Researcher: The target is a ThiS family protein from unclassified Deltaproteobacteria.

Target sequence: MAEVNIQGIFGNRFLREKFILNLKEGVSIKEVFSKIDSHLKIKFFKKNLKGLSGGIVILVNGQPVRSPSESDISIKDDDQISILRVIAGG

Starting nanobody, numbered sequentially along the chain: QVQLQESGGGLVQPGGSLRLSCAASGSISRIYVMGWYRQAPGKQREPVAISINERDLLYAEPVKGRFTISRDNAQNKVYLQMNSLKPEDTAVYYCWLNDIEEFRESWGQGTQVTVSS

The predicted pose of the binder on its target:
């Protein structure tokens, strides 16, 4: 199962979350973002696909993903996804 | 488990420069992020500059072009070169480390930067 770590201010909420997503086949970062929103019952990540240019640091197994909308990375079972908000703003 | 020690703060005139240093010690995983936050009087703590690794660097908009973050992974140090300082840069500057593998962040005690004539 993929592990998700989220830290920082997203929208008007402070998040410090660690949870598991069940991923059968490889999925895109965009789909992972939708699953995060569903898990946390929020509407932020699906709408914010700018990645680094939007002040969101995304690491997959320690490697940065600069643009979720343009990434061809497939997220699989046992991947570790870390998402940090490092710059204030929406 | 991680200790952060800042240095380099002080009082400078507008337009001046300061260089902040931060040394990390203790048990640190292979994958970690370091950087600088600041807190002005009566304000919330805000990010200033973040080093994801030695190459991938992020800056808050108010400091772009004036501040430069750099990182020495061999010595577990991070630096903040602050040029063209303005009175609105006056704050306590905190070194910050996020140990990604341990889901743990650490903060330094802070170093005061005061920009005033």

Modeller: Every structure and outcome here is a computed prediction, not a laboratory measurement.

Researcher: Is the binder with Val33 to Gly, Tyr59 to Val and Arg104 to Lys expected to keep, gain or lose binding?

Modeller: It is expected to lose binding. The original residues only graze the target's Leu84, Ile87 and Arg16, respectively, yet the mutant cannot be placed reliably. Those faint contacts don't explain the loss.

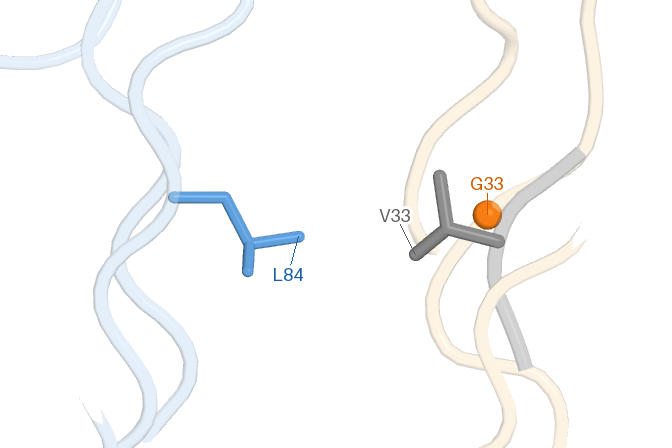
Val33 to Gly near target Leu84, overlaid on the earlier pose, with the old side chain gray, the new orange and target residues blue. Each close-up shows one of several predicted models, with close polar atoms joined by dashes; the text goes by what most predictions agree on, which may be fewer bonds.

Researcher: Tell me whether Val33 to Thr with Phe103 to Trp affects binding.

Modeller: Predicted binding weakens. In the binder's CDR3 loop, Phe103 lies against the target's strand residues Asn5, Gln7, Arg16 and Glu17. The mutant has no dependable pose; perhaps the larger ring fits poorly, though threonine could contribute.

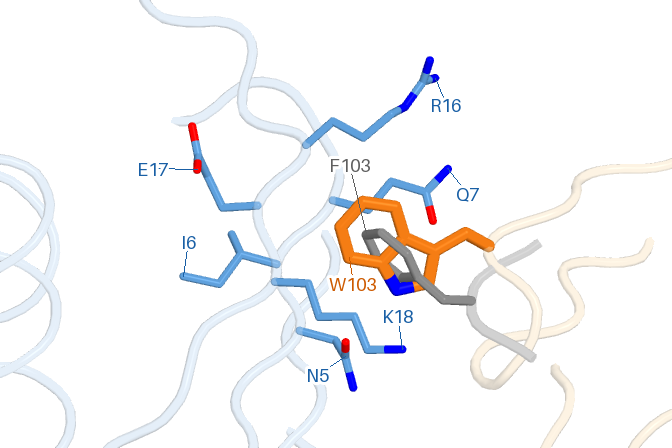
Phe103 to Trp beside target Asn5, Gln7, Arg16 and Glu17.

Researcher: What are Ile52 to Leu and Tyr59 to Trp likely to do to binding?

Modeller: Diminish it, by the prediction. The binder's Ile52, in CDR2, rests on target Val57, while the mutant's placement is uncertain. Leucine's different branching may spoil that fit, or tryptophan may be awkward at the interface's edge.

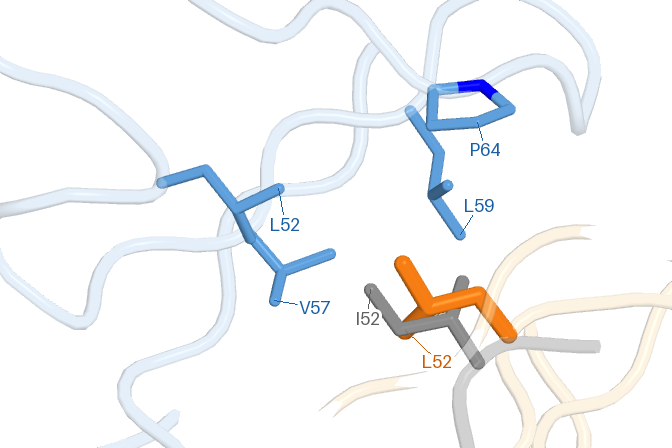
Binder Ile52 to Leu among target Leu52, Val57, Leu59 and Pro64.

Researcher: Would Asn53 to Tyr with Phe103 to Tyr bind better or worse than the running best?

Modeller: Worse, as modelled, so the starting design stays. The binder's Asn53 brushes target Pro64, and its Phe103 covers the strands. Both mutations add bulk, but without a trustworthy pose neither can be singled out.

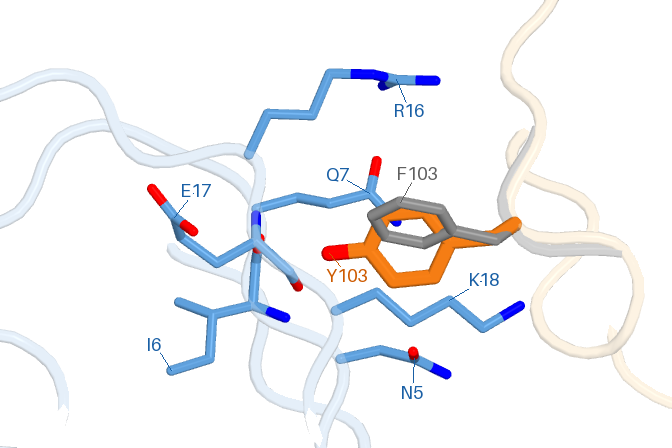
Phe103 to Tyr, overlaid on the earlier pose, near target Asn5, Gln7 and Arg16.

Researcher: Should I expect Ile100 to Val with Phe103 to Met to keep, gain or lose binding?

Modeller: Expect a gain; this becomes the running best. The binder's Val100 retains target Leu59 but gives up Leu84. Its Met103 keeps target Asn5, Gln7 and Glu17, adds Lys18 and makes a backbone hydrogen bond to Arg16. A flexible side chain may let the backbone settle closer than a ring does, although the mutations aren't separated.

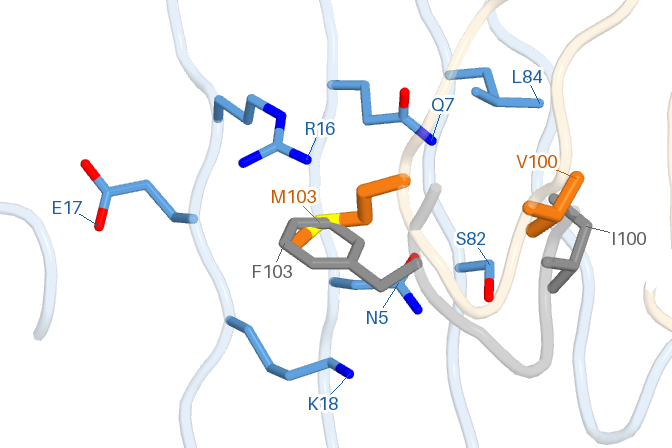
Phe103 to Met and Ile100 to Val with target Asn5, Gln7, Arg16, Lys18 and Leu84.

Researcher: Do Ile31 to Leu and Met103 to Tyr affect binding?

Modeller: They seem to: computed binding weakens sharply. The binder's Ile31, in CDR1, sits on target Gly62, and the mutant finds no convincing placement. A ring at 103 may undo methionine's close fit.

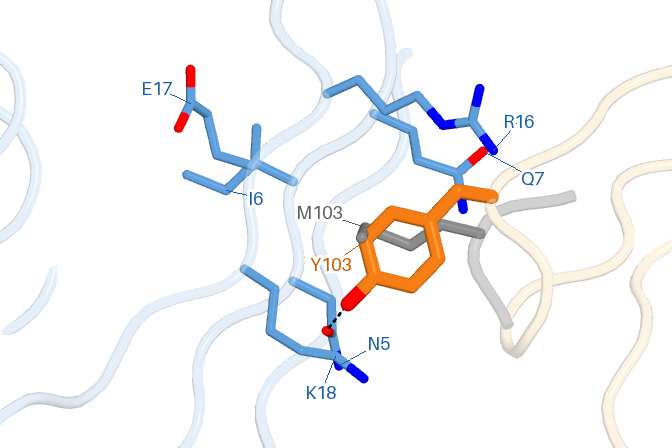
Met103 to Tyr beside target Asn5, Gln7, Arg16 and Lys18.

Researcher: What is Ile52 to Asp with Tyr59 to Leu likely to do?

Modeller: Greatly diminish predicted binding, leaving no reliable pose. The binder's Tyr59 has no steady contact to lose, but its Ile52 covers target Val57, a hydrophobic partner that probably suits a charged aspartate poorly.

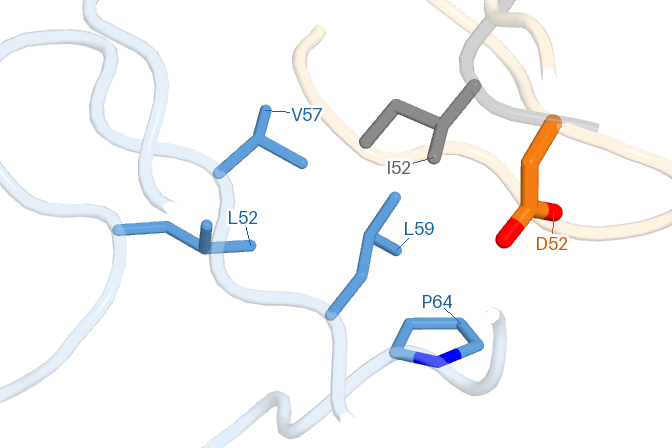
Binder Ile52 to Asp near target Val57, Leu59 and Pro64.

Researcher: Would Ile52 to Ala, Asn53 to Tyr and Leu58 to Trp bind better or worse?

Modeller: Far worse in the prediction, with CDR2 rearranged. The binder's Ala52 loses target Val57, Tyr53 meets target Gln63, and Trp58 lies on target Val86 instead of Leu52. Neighbouring binder residues gain contacts, including Leu57 on target Val57, but binder Val100 leaves target Leu59. The new contacts apparently don't repay the lost packing.

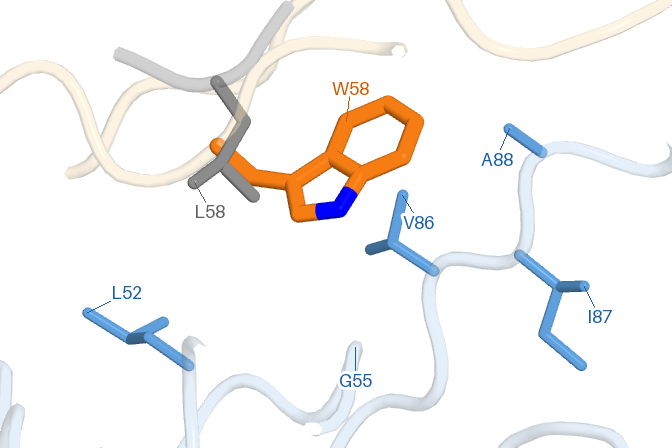
Leu58 to Trp with target Leu52, Gly55, Val86 and Ile87.

Researcher: Is Tyr59 to Trp with Met103 to Phe expected to keep, gain or lose binding?

Modeller: A large loss is expected, and the pose becomes doubtful. Restoring phenylalanine may cost the binder its backbone bond to target Arg16. However, the starting design accommodates that ring, so tryptophan may share the blame.

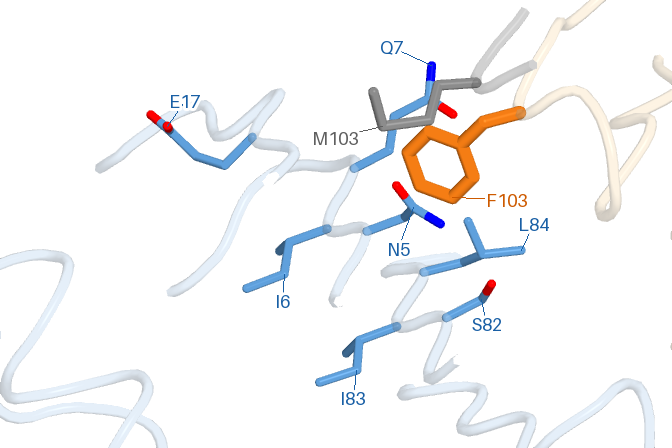
Met103 to Phe with target Asn5, Gln7, Glu17 and Leu84.

Researcher: Tell me whether Ile31 to Leu with Ile50 to Pro affects binding.

Modeller: Modelled binding falls steeply, with no settled pose. The binder's Ile31 rests on target Gly62, while its Ile50 only skims target Val86. Proline removes a backbone hydrogen bond donor and could distort the nanobody's strand, though leucine's part is unknown.

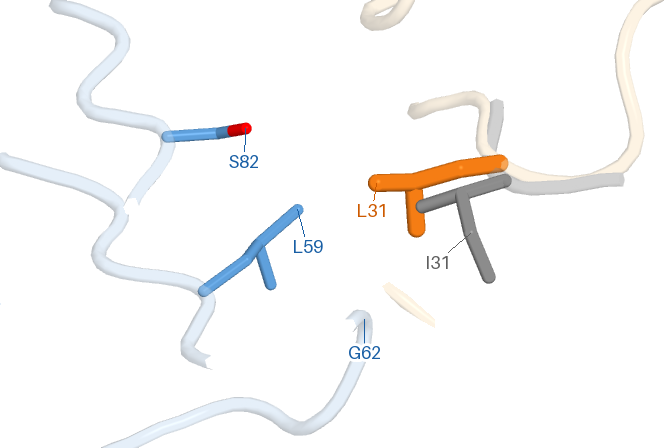
Ile31 to Leu near target Leu59, Gly62 and Ser82.

Researcher: What are Glu101 to Ser and Met103 to His likely to do?

Modeller: Reduce predicted binding severely. The binder's Glu101 hardly reaches target Asn5 and Lys18, whereas its Met103 packs against both. Replacing methionine with a polar ring seems the likelier cause, but the mutant's contacts are unresolved.

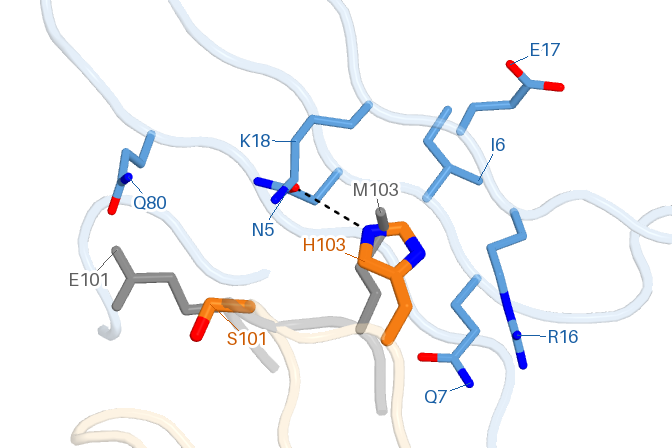
Met103 to His and Glu101 to Ser with target Asn5, Arg16, Lys18 and Gln80.

Researcher: Would Asn98 to Asp, Glu101 to Asp and Met103 to Tyr bind better or worse?

Modeller: Much worse, as computed, and without a credible pose. The binder's Asn98 hydrogen bonds to target Gln7. Aspartate lacks its amide donor, which may matter, and tyrosine again replaces the closely packed methionine.

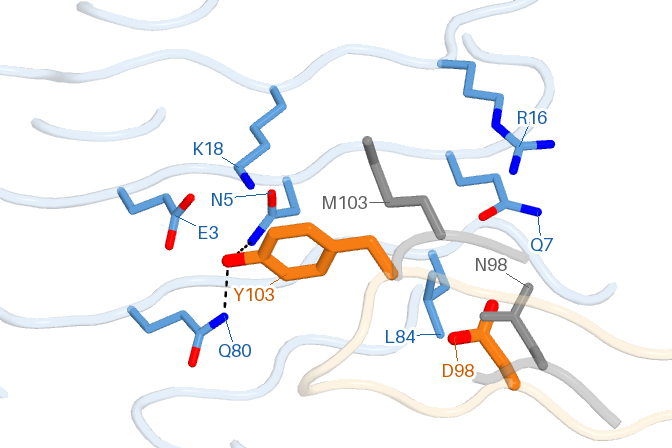
Met103 to Tyr and Asn98 to Asp with target Asn5, Gln7, Arg16 and Leu84.

Researcher: Should Asn98 to Met with Glu101 to Asp keep, gain or lose binding?

Modeller: It is predicted to lose heavily. The placement is unreliable even with the binder's Met103 intact. Methionine at 98 cannot reproduce the amide's hydrogen bonding to target Gln7, suggesting that bond matters, but both mutants at 98 also carry Asp101.

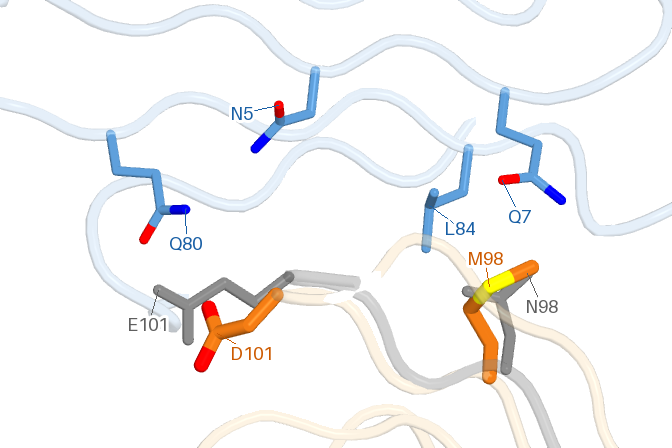
Asn98 to Met and Glu101 to Asp with target Asn5, Gln7, Gln80 and Leu84.

Researcher: Do Asp56 to Thr and Leu58 to Met affect binding?

Modeller: Predicted binding improves, and both join the running best. The binder's Thr56 keeps target Pro64 but loses the salt bridge to Arg66, while its Met58 stays on target Leu52. Binder Ile52 and Asn53 now also press on Pro64, and binder Glu102 gains a backbone hydrogen bond to target Arg16. Closer seating may outweigh the lost charge pair.

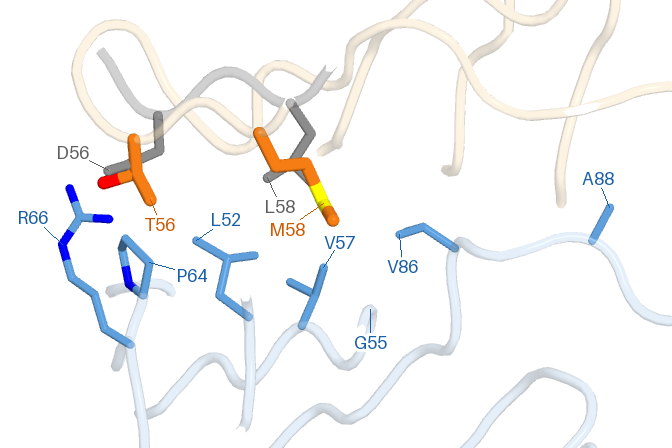
Leu58 to Met and Asp56 to Thr with target Leu52, Pro64 and Arg66.

Researcher: What are Ile52 to Phe, Thr56 to Val and Met103 to Arg likely to do?

Modeller: Cut modelled binding drastically, leaving no clear pose. Phenylalanine may crowd target Leu52, Val57 and Pro64, valine removes a hydroxyl near that proline, and arginine brings positive charge toward target Arg16 and Lys18. Any could contribute.

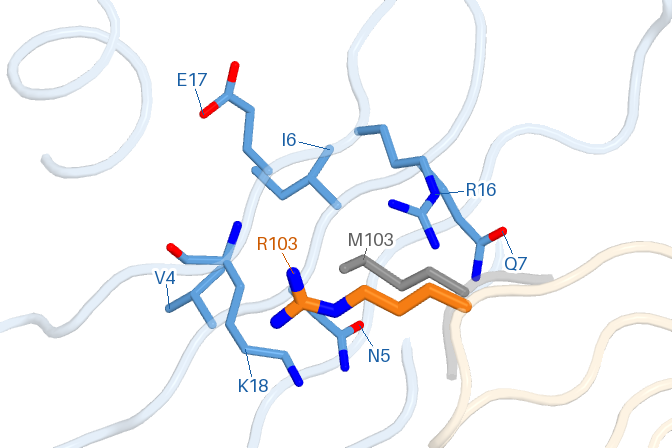
Met103 to Arg, overlaid on the earlier pose, near target Arg16, Glu17 and Lys18.

Researcher: Would Ile31 to Val, Val100 to Ile and Glu101 to Met bind better or worse than the running best?

Modeller: Better, by the prediction, and all are carried forward. The binder's Val31 keeps target Gly62, and its Ile100 keeps target Leu59 while adding a backbone hydrogen bond to Asn5. Binder Met101 lies against target Gln80, which glutamate only grazes, and binder Trp96 gains target Leu84. CDR3 seems to fit more snugly, though no mutation earns the credit alone.

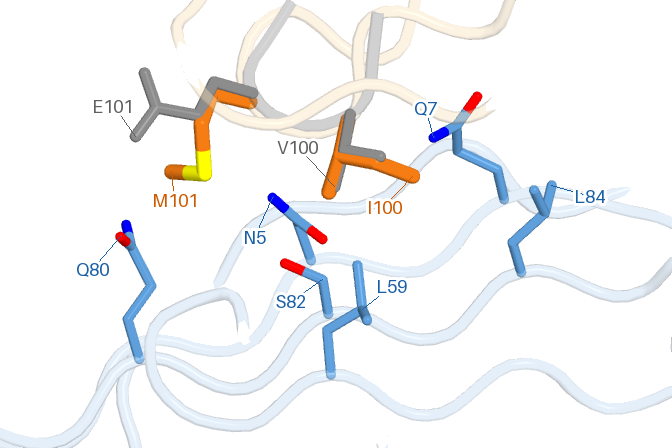
Val100 to Ile and Glu101 to Met with target Asn5, Leu59, Gln80 and Leu84.

Researcher: Is Ile52 to Val with Ile100 to Val expected to keep, gain or lose binding?

Modeller: It is expected to keep about the same binding, so the running best stands. The binder's Val100 preserves its contacts, and its Val52 holds target Val57 and Pro64 but loses target Leu52. Target Val86 trades binder Pro47 for Met58. Valine branches like isoleucine, which may explain the tolerance.

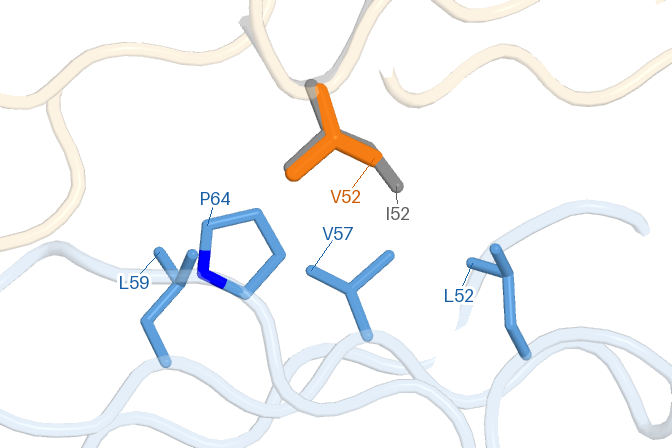
Binder Ile52 to Val among target Leu52, Val57, Leu59 and Pro64.

Researcher: Tell me whether Val31 to Phe with Met101 to Ile affects binding.

Modeller: Computed binding weakens. The binder's Phe31 keeps target Gly62 and adds Asn61, while its Ile101 keeps target Gln80 and adds a backbone hydrogen bond to Asn5. These added contacts leave the decline unexplained.

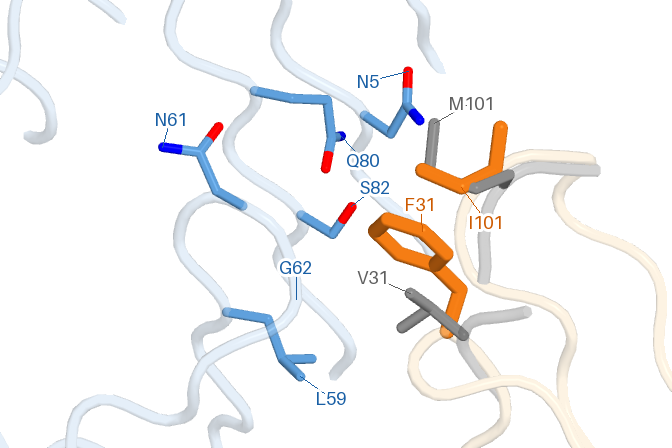
Met101 to Ile and Val31 to Phe with target Asn5, Asn61, Gly62 and Gln80.

Researcher: What are Met58 to Leu and Met103 to Phe likely to do?

Modeller: Diminish predicted binding greatly. The binder's methionines cover target Leu52 and the strands around Arg16, and without them the pose is uncertain. Both mutations restore starting residues, so what a position tolerates may depend on its surroundings.

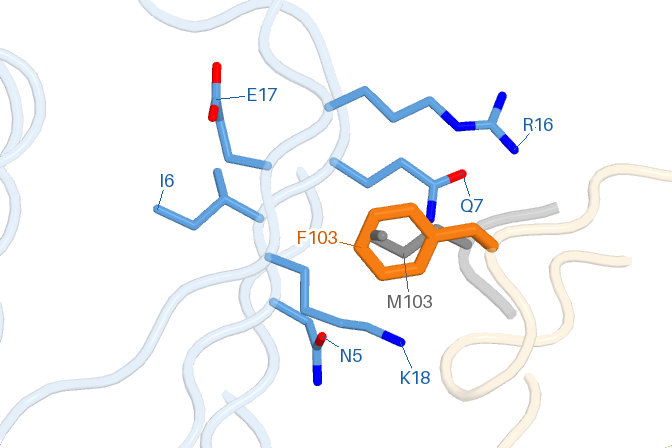
Met103 to Phe beside target Asn5, Gln7, Arg16 and Lys18.

Researcher: Which design is best overall?

Modeller: The one carrying Ile31 to Val, Asp56 to Thr, Leu58 to Met, Glu101 to Met and Phe103 to Met, with position 100 back at isoleucine. Its interface is confidently modelled, and it is predicted to bind far better than the start.

Final sequence: QVQLQESGGGLVQPGGSLRLSCAASGSISRVYVMGWYRQAPGKQREPVAISINERTLMYAEPVKGRFTISRDNAQNKVYLQMNSLKPEDTAVYYCWLNDIMEMRESWGQGTQVTVSS

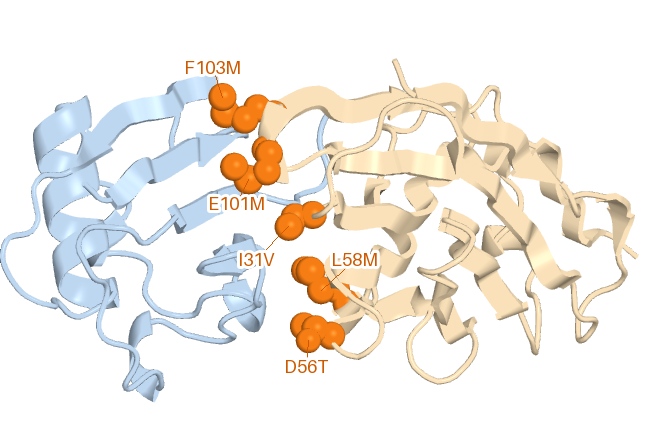
The final complex, with the target pale blue, the binder pale orange and side chains differing from the start as orange spheres.

Researcher: What does this target want from a binder?

Modeller: The predictions favor a CDR3 lying closely along the target's strands, with backbone hydrogen bonds to target Asn5 and Arg16. On the binder, that means flexible methionine at 103, asparagine at 98 for target Gln7, isoleucine or valine at 100 for target Leu59, and methionine at 101 for target Gln80.

In CDR2 they favor isoleucine or valine at 52 against target Val57 and Pro64, with threonine at 56 and methionine at 58; the salt bridge to target Arg66 appears dispensable. Binder Val31 covers target Gly62, and framework Pro47 meets the target's Val86 to Ala88 stretch.

They disfavor mutants with rings or positive charge at binder position 103, charge or very different size at 52, proline at 50, or replacements at 98. Every mutant combines changes, so these preferences remain inferences, and extra contacts alone don't assure better predicted binding.